# An antibody Fv against a Thermofilum DUF4258 protein

An arginine at the end of a target helix reached into the antibody's light chain, where it lay against a tyrosine and hydrogen-bonded to the backbone of CDR-L3. It belonged to the DUF4258 domain-containing protein of Thermofilum adornatum. All the interfaces here were generated by a model, and the effects on binding were predicted by scoring them, not measured.

Target sequence: MGYKIRLTKHAMERMALRAISLSELELALSGDPSYRDKTGAEIYVKKLKDYSLIVIVNKIDDILKVITVYKARKVDKLIRNKLRKGLWEKLK

Starting Fv: VH: EVQLQQSGPELVKPGASVKMSCKASGYTFTEYVMHWVKQKPGQGLEWIGYIWASLGLIKYNEKFKGKATLTSDKSSSTAYMELSSLASEDSAVYYCARIDKYSGFDYWGQGTLVTVSA VL: NIMMTQSPSSLAVSAGEKVTMSCKSSQSLLDDDTGITYLAWYQQKPGQSPKLLIYWASTRASGVPDRFTGSGSGTDFTLTISSVQAEDLAVYYCHQFASGHTFGGGTKLEIK

Structure prediction before any mutation:
């Protein structure tokens, strides 16, 4: 049983601008979150062939409320920087 | 293969409206956003707006609000653009285009020529 | 709103020559966090639809000959054709998609 996915208007507009498909979003959210930010939002990272997807989510009960989504080419560097600056924390 | 087939040229009078189509094939129409771009004869490219059929998301370049209306028909995989209150500055070729997952416009329709003549 | 300025507006060269053309944005197109620069280049031959050449500032689209090179960072970008061929007669456009969508005014390339 999966979660119900809801997109904010901001997330939908980011997906349109960055050409992120609904299938890619669903794929990224099919796994477990890897990090959490200072606000408590959970962060899903999905490595694909030519880039990674990063999805920032507020989880409320059975709903994954997608706050934003973006592509990253240098995802390992991005993650290292976020962790070093204390902006993200790794989830177990 | 991805193809975007646009409707044929239009010759119209000032003040009229025209509705053109862009039929998509070779991919799942609802998975991607359809963009529209204007090109006046001998001039550059100007982004009009986009429609994402499955999300009901529509966004316009401010310059084209009130001029262009974007709609779609998911069952026929067709996007539409209607231009209203036509004037001579609306004479142009209008393209539909799709952004690839690498974020460039990788597929373009052949263009629809609109000529507004008195 | 991000403004895009291309120069020159036109140029003419002999086949085999190297060509460079410039595209400048009013704001940075680089996302430092993601490593992606939101700039593309298009070629439009007479009577044809635009064709994607370069995306993310420097990555060639599929099927684009390696004589086409995109370079630059931040706000200053260059498209280089290392050895111009007759079929390269076209207008070249840059396009930003960091915030909204804006095309440059184009550079018309003619072959002497």
């Amino acid at each position: 049983m999966g979660y119900k996915i809801r997109l904010t208007k901001h997330a939908m507009e980011r997906m349109a601008l960055r050409a992120i498909s609904l299938s890619e979003l669903e794929l990224a959210l099919s796994g477990d979150p890897s990090y959490r930010d200072k606000t408590g939002a959970e962060i899903y990272v999905k490595k694909l062939k030519d880039y990674s997807l990063i999805v920032i989510v507020n989880k409320i009960d059975d709903i994954l409320k997608v706050i934003t989504v973006y592509k990253a080419r240098k995802v390992d560097k991005l993650i290292r920087n976020k962790l070093r600056k204390g902006l993200w924390e790794k989830l177990k | 293969e991805v193809q975007l087939q646009q409707s044929g040229p239009e010759l119209v009078k000032p003040g009229a409206s025209v509705k053109m189509s862009c039929k998509a094939s070779g991919y799942t129409f609802t998975e991607y956003v359809m963009h529209w771009v204007k090109q006046k004869p001998g001039q550059g490219l100007e982004w009009i707006g986009y429609i994402w059929a499955s999300l009901g998301l529509i966004k316009y370049n401010e310059k084209f609000k009130g001029k262009a209306t974007l709609t779609s028909d998911k069952s026929s995989s067709t996007a539409y653009m209607e231009l209203s209150s036509l004037a001579s500055e609306d004479s142009a070729v209008y393209y539909c285009a799709r952004i690839d997952k690498y974020s460039g416009f990788d597929y373009w329709g052949q263009g629809t020529l609109v000529t507004v003549s008195a | 709103n991000i403004m895009m300025t291309q120069s020159p507006s036109s140029l003419a060269v002999s086949a085999g020559e190297k060509v460079t053309m410039s595209c400048k944005s009013s704001q940075s197109l680089l996302d430092d966090d993601t490593g992606i620069t939101y700039l593309a280049w298009y070629q439009q031959k007479p009577g044809q639809s635009p064709k994607l050449l370069i995306y993310w500032a420097s990555t060639r689209a599929s099927g684009v000959p390696d004589r086409f090179t995109g370079s630059g960072s931040g706000t200053d970008f260059t498209l280089t054709i290392s050895s111009v061929q007759a079929e390269d007669l076209a207008v070249y456009y840059c396009h930003q998609f960091a915030s909204g969508h804006t095309f440059g005014g184009g550079t018309k390339l003619e072959i002497k």

Numbering runs sequentially along each chain and follows no antibody scheme. Binder residues are marked heavy or light, and all others, such as that arginine, R18, are the target's. Each mutant was compared with the parent sequence, meaning the best design at that point.

## CDR-L1 and the surrounding loops

The first mutant combined light T34->A, light W56->E and light F97->Y. The threonine had rested on target Y70, K71 and A72, the tryptophan had covered Y51 and R73, and the phenylalanine's backbone had bonded to R18. Computed binding hardly moved, and the parent sequence stayed. The alanine kept a backbone bond to R73 but lost the packing, the glutamate formed a salt bridge with R73, and the tyrosine preserved the R18 bond. The new charge pair may have offset the lost surface.

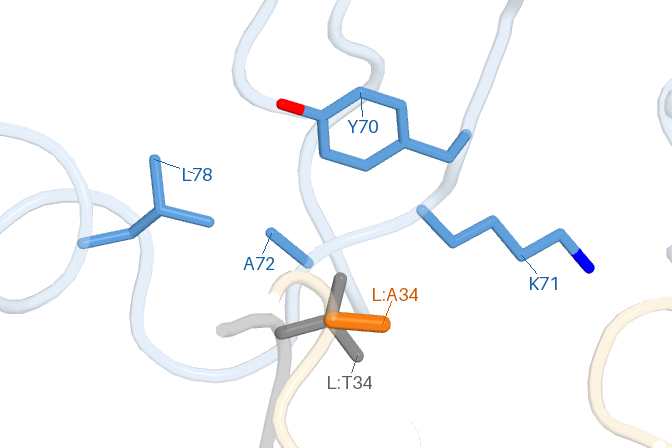
Light T34->A, with the old side chain gray, the new one orange, and target Y70, K71, A72 and L78 blue. Dashes in these pictures mark polar contacts in a single prediction; the text counts only contacts that most of the models share.

Heavy S103->G, at a position without steady contact, came with light D33->E, whose aspartate had paired with target K82. The modelled interface improved, and both substitutions were carried forward. The longer glutamate kept the salt bridge and also reached L78, while light T34 gained a backbone bond to K74. The glycine only grazed A19. Extra reach is a plausible explanation, although the glycine may have contributed.

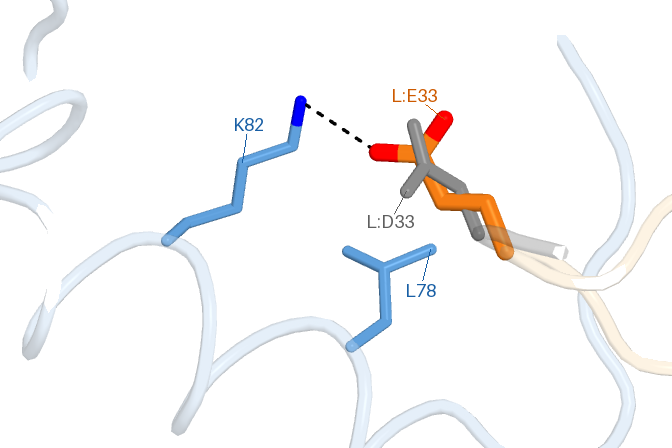
Light D33->E beside target L78 and K82.

Next came heavy K101->L, light T34->I and light A98->S. The lysine had leaned on target Y51, the threonine on Y70 through A72, and the alanine's backbone had held R18. This mutant was a poorer predicted binder and was dropped. The leucine met E24 in place of Y51, the isoleucine reached L78 but lost K71 and the K74 bond, and the serine changed no contact. No single substitution could be blamed.

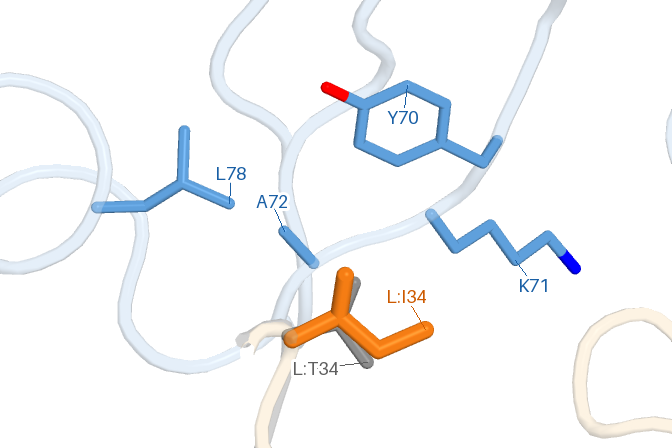
Light T34->I against target Y70, K71, A72 and L78.

Heavy W52->Y replaced a ring lying on target M15, A16 and L22, and light T34->V replaced the threonine over Y70 through A72. Computed binding went up, so both entered the parent sequence. The tyrosine kept M15 and A16, gave up L22 and hydrogen-bonded to the I20 backbone. Nearby, heavy E31 gained a bond to S21 and heavy L55 reached M15. The valine kept the threonine's packing with a methyl in place of the hydroxyl. Either the smaller ring or the less polar side chain could have helped.

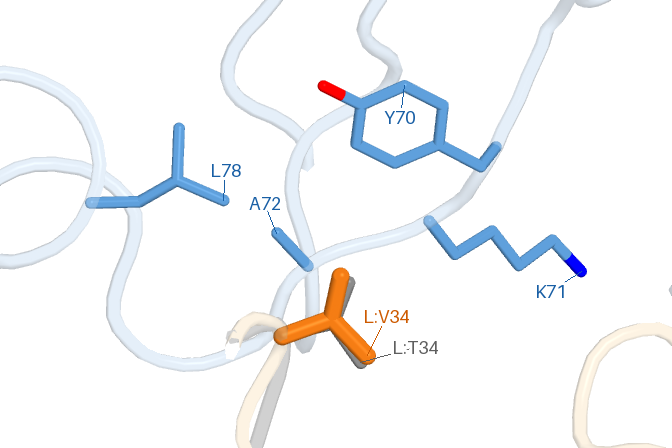
Light T34->V against target Y70, K71, A72 and L78.

## Along the helix bearing R18

Heavy I58->T changed a residue with no lasting contact, and light A98->Y one that held target R18 through its backbone. The result was level by the score, and neither was kept. The threonine stayed clear of the target, and the tyrosine retained the backbone bond, which needs no particular side chain. Light Y38 lost its hydrogen bond to R18 without evident net cost.

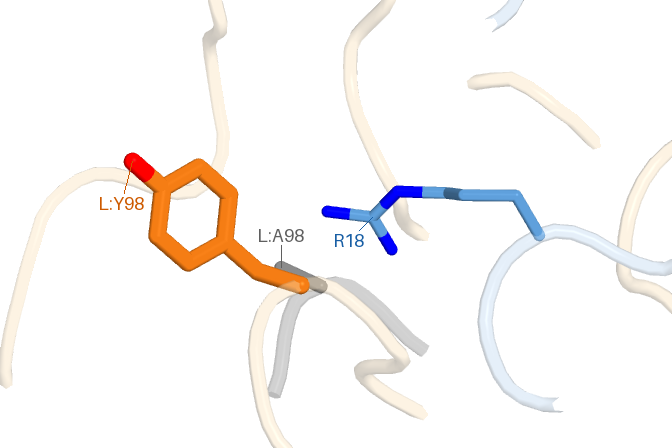
Light A98->Y next to target R18.

Heavy L57->Y was paired with light Y38->R. The leucine had sat on target M12 and E13, while the tyrosine had both cradled R18 and hydrogen-bonded to it. The modelled interface deteriorated, and the pair was discarded. Heavy Y57 added a contact with K9, but light R38 put a positive charge beside R18, and the bond from light F97 to that arginine disappeared. Repulsion seems the likeliest cause, though it was not tested alone.

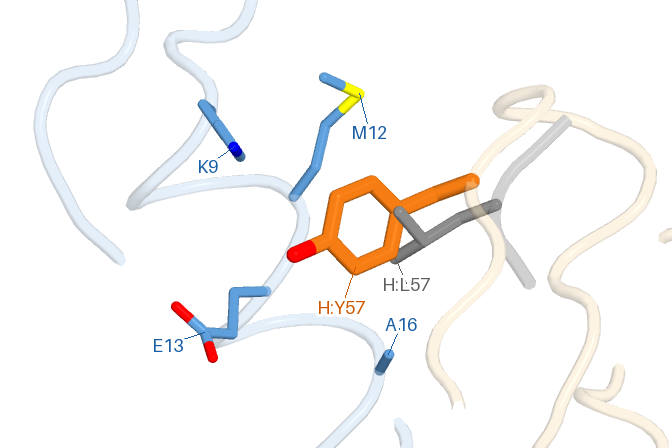
Heavy L57->Y among target K9, M12, E13 and A16.

Heavy I99->Q, light S99->E and light G100->L followed. The isoleucine had touched target A19, the serine nothing consistently, and the glycine had just brushed L17. This mutant was superior by the score and became the parent sequence. The glutamine still lay on A19, and both new light residues only skimmed L17, which explains little. However, heavy Y52 and heavy K101 gained hydrogen bonds to S21, and the lysine also reached E24, suggesting that the heavy loops had settled more snugly.

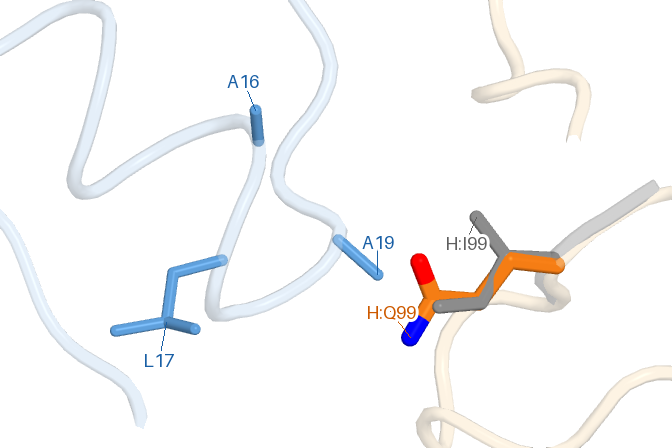
Heavy I99->Q near target A16, L17 and A19.

## CDR-H2 and the light-chain rim

Heavy S54->A and heavy G56->D altered a serine at the fringe of target L22 and a glycine with no steady partner. Computed binding was essentially unchanged, and the parent sequence stood. The alanine settled against L22, the aspartate found no partner, and heavy Y52 lost its bond to the S21 backbone. Small gains and losses may have cancelled.

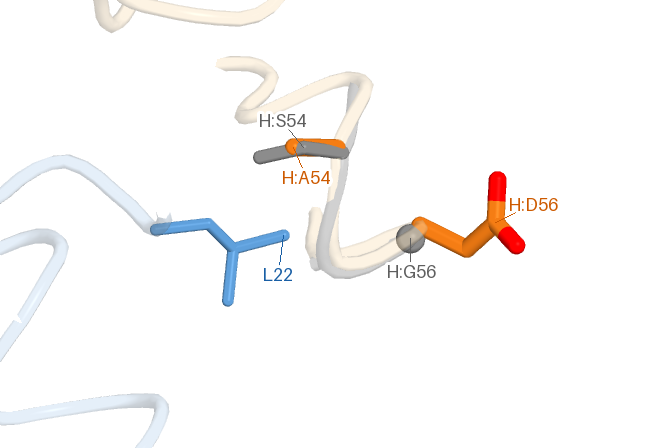
Heavy S54->A and heavy G56->D with target L22.

Light A98->Y returned alongside light L100->M, at positions that had bonded to target R18 through the backbone and brushed L17. The mutant was neither a better nor a poorer predicted binder and was set aside. Both contacts persisted as before, so these side chains probably contributed little.

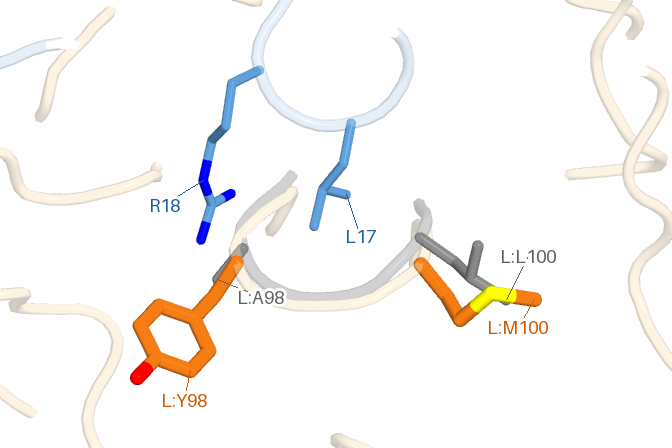
Light A98->Y and light L100->M with target L17 and R18.

The reversion heavy Y52->W came with heavy L57->G. The tyrosine had covered target M15 and A16 and bonded to the backbone of I20 and S21, and the leucine had covered M12 and E13. Computed binding went down, and neither was retained. The tryptophan still lay on the helix but made neither hydrogen bond, the glycine left its patch bare, and heavy K101 let go of S21. Lost packing and lost polar contacts could both have mattered.

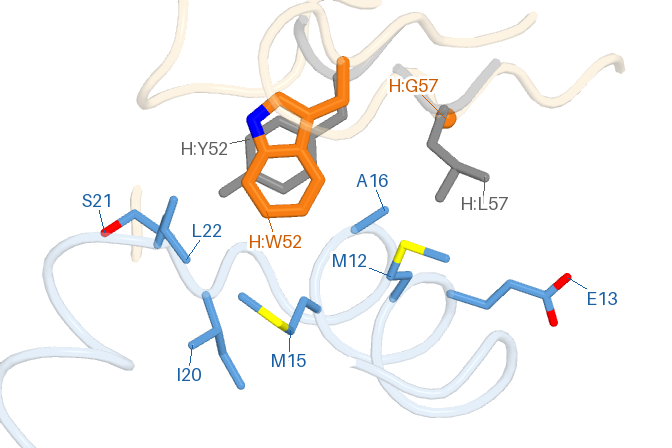
Heavy Y52->W and heavy L57->G facing target M12, E13, M15, A16, I20 and S21.

Heavy Y52->F removed the hydroxyl that had bonded to target I20 and S21. With it came light T59->I, previously out of contact, and light E99->F, at the edge of L17. The modelled interface held steady, leaving the parent sequence in place. Heavy F52 lay against M15, A16 and I20, while the light substitutions made only glancing contacts. The ring's fit therefore seemed more important than its hydrogen bonds.

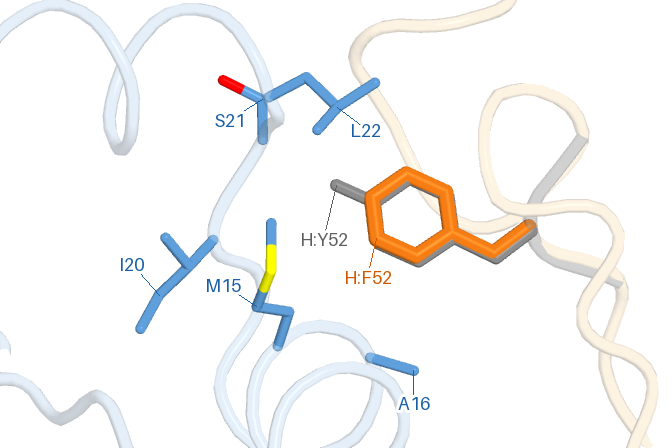
Heavy Y52->F beside target M15, A16, I20, S21 and L22.

## Around target Y51 and the S21 turn

Heavy S54->F enlarged the residue bordering target L22, and light W56->D removed the ring spanning Y51 and R73. The mutant proved inferior by the score and was rejected. The aspartate formed a salt bridge with R73 but left Y51. The phenylalanine pressed on L22, while heavy L55 lost both M15 and L22. Since glutamate at light 56 had been tolerated earlier, crowding in CDR-H2 is a reasonable suspect, though the shorter acid may also have fitted less well.

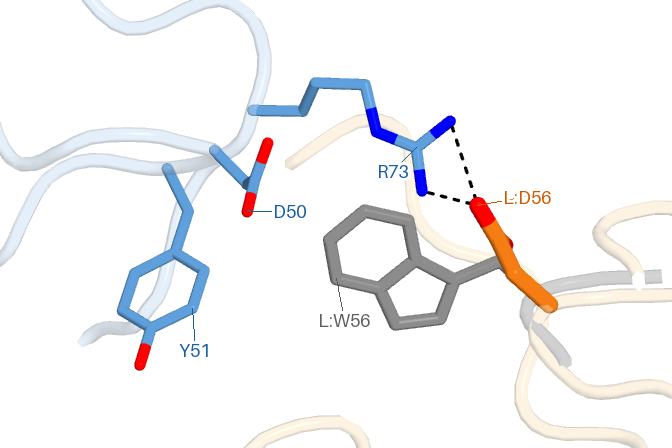
Light W56->D near target D50, Y51 and R73.

Heavy Y102->F was combined with light G35->E. The tyrosine had lain on target D50 and Y51 and hydrogen-bonded to D50, and the glycine had scarcely reached R73 and K74. Computed binding stayed about where it was, and neither was adopted. The phenylalanine kept the packing without the bond, while the glutamate paired with K74 and K77. Those salt bridges may have repaid the loss, or both changes may have mattered little.

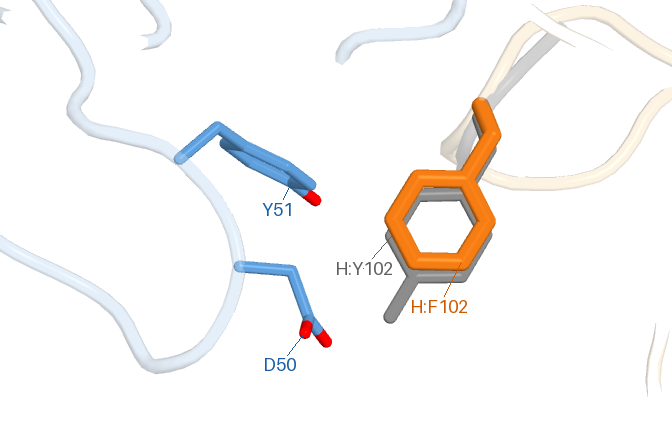
Heavy Y102->F against target D50 and Y51.

Another mutant carried heavy K101->W, light V34->T and light A98->E. The lysine had bonded to target S21 and lain along E24 and Y51, the valine had touched Y70 and A72, and the alanine's backbone had held R18. It was a poorer predicted binder and went no further. The tryptophan rested on S21 and E24 but lost Y51 and the S21 bond. The threonine regained the K74 backbone bond, and the glutamate added a salt bridge to R18. Tryptophan's bulk or the cost of stripping water from the new polar groups may have outweighed these gains.

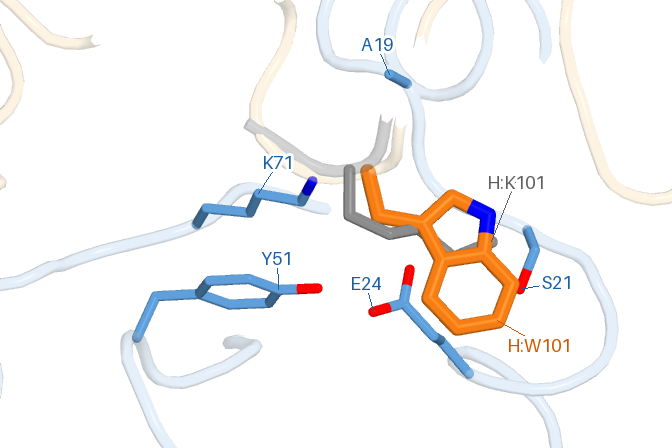
Heavy K101->W among target A19, S21, E24, Y51 and K71.

Heavy S54->A, heavy I58->T and light A98->Y then appeared together, replacing residues that had respectively grazed target L22, made no regular contact and bonded to R18. By the score there was little to choose, so the parent sequence remained. The alanine again met L22, the R18 bond survived, and heavy Y52 lost its S21 bond. Substitutions from neutral mutants evidently gained nothing by being combined.

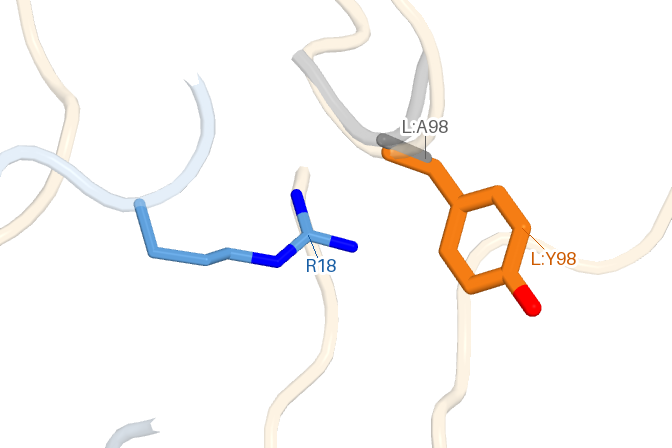
Light A98->Y alongside target R18.

Heavy K101->F replaced the lysine touching target S21, E24 and Y51, and light L100->Y the leucine skirting L17. The modelled interface was comparable, and neither was taken forward. The phenylalanine lay on S21 and E24 and kept the backbone bond to K71, while the tyrosine stayed peripheral. Y51 and the S21 bond were lost here too, so those losses alone seem unlikely to explain the leucine and tryptophan results at heavy 101.

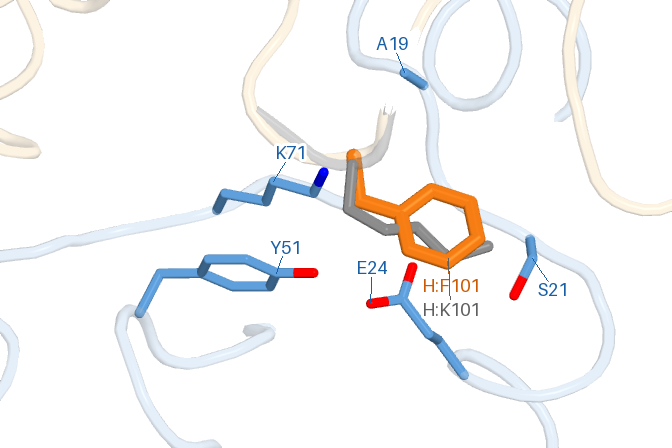
Heavy K101->F among target A19, S21, E24, Y51 and K71.

Heavy E31->K reversed the charge of a residue hydrogen-bonded to target S21 and S23, and heavy S54->L enlarged the serine near L22. Computed binding went down sharply, and the mutant was discarded. The lysine, unable to accept hydrogen bonds as a carboxylate does, only brushed S23, and heavy Y52 and heavy K101 also lost their S21 bonds. The new leucine took over L22 from heavy L55. The polar network's collapse probably did much of the harm, perhaps compounded by crowding.

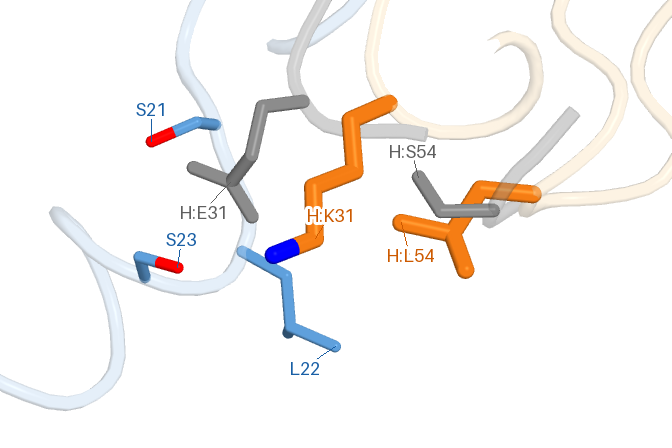
Heavy E31->K and heavy S54->L facing target S21, L22 and S23.

## The whole interface

The best design came from the seventh mutant and was a far better predicted binder than the start. It carried heavy W52->Y, I99->Q and S103->G, with light D33->E, T34->V, S99->E and G100->L.

Final Fv: VH: EVQLQQSGPELVKPGASVKMSCKASGYTFTEYVMHWVKQKPGQGLEWIGYIYASLGLIKYNEKFKGKATLTSDKSSSTAYMELSSLASEDSAVYYCARQDKYGGFDYWGQGTLVTVSA VL: NIMMTQSPSSLAVSAGEKVTMSCKSSQSLLDDEVGITYLAWYQQKPGQSPKLLIYWASTRASGVPDRFTGSGSGTDFTLTISSVQAEDLAVYYCHQFAELHTFGGGTKLEIK

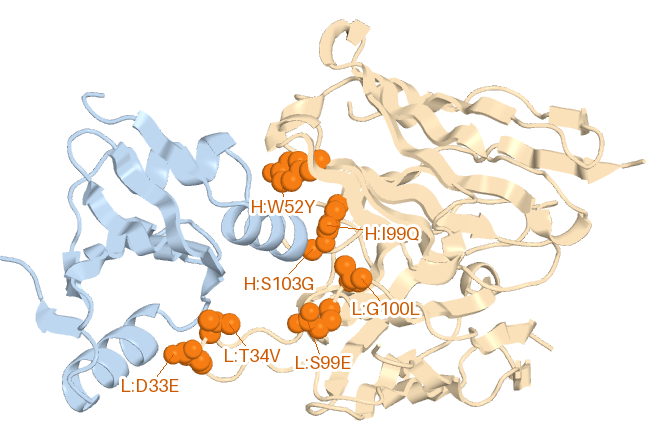
The final complex, with the target pale blue, the binder pale orange and side chains that differ from the start as orange spheres.

Every mutant carried several substitutions, so preferences at single positions remain inferences. On the heavy side, the predictions favored a hydrogen-bond acceptor, glutamate, at heavy 31 facing S21 and S23, a single aromatic ring at heavy 52 over M15 and A16, and leucines at heavy 55 and 57 covering the patch around M12. An aromatic ring at heavy 102 lay on D50 and Y51, and heavy 101 held K71 through its backbone, with lysine or phenylalanine both acceptable.

On the light side, they favored glutamate at light 33 reaching L78 and K82, a compact valine at light 34, and tyrosine at light 38 holding R18 together with the backbone of light 97 and 98. Tryptophan at light 56 spanned Y51 and R73.

The predictions argued against positive charge at heavy 31 or light 38, bulk at heavy 54, and removing the side chain at heavy 57. Extra salt bridges brought no net gain in any mutant that formed them, whereas the favored designs adjusted side-chain length and shape while preserving the contacts around R18 and S21.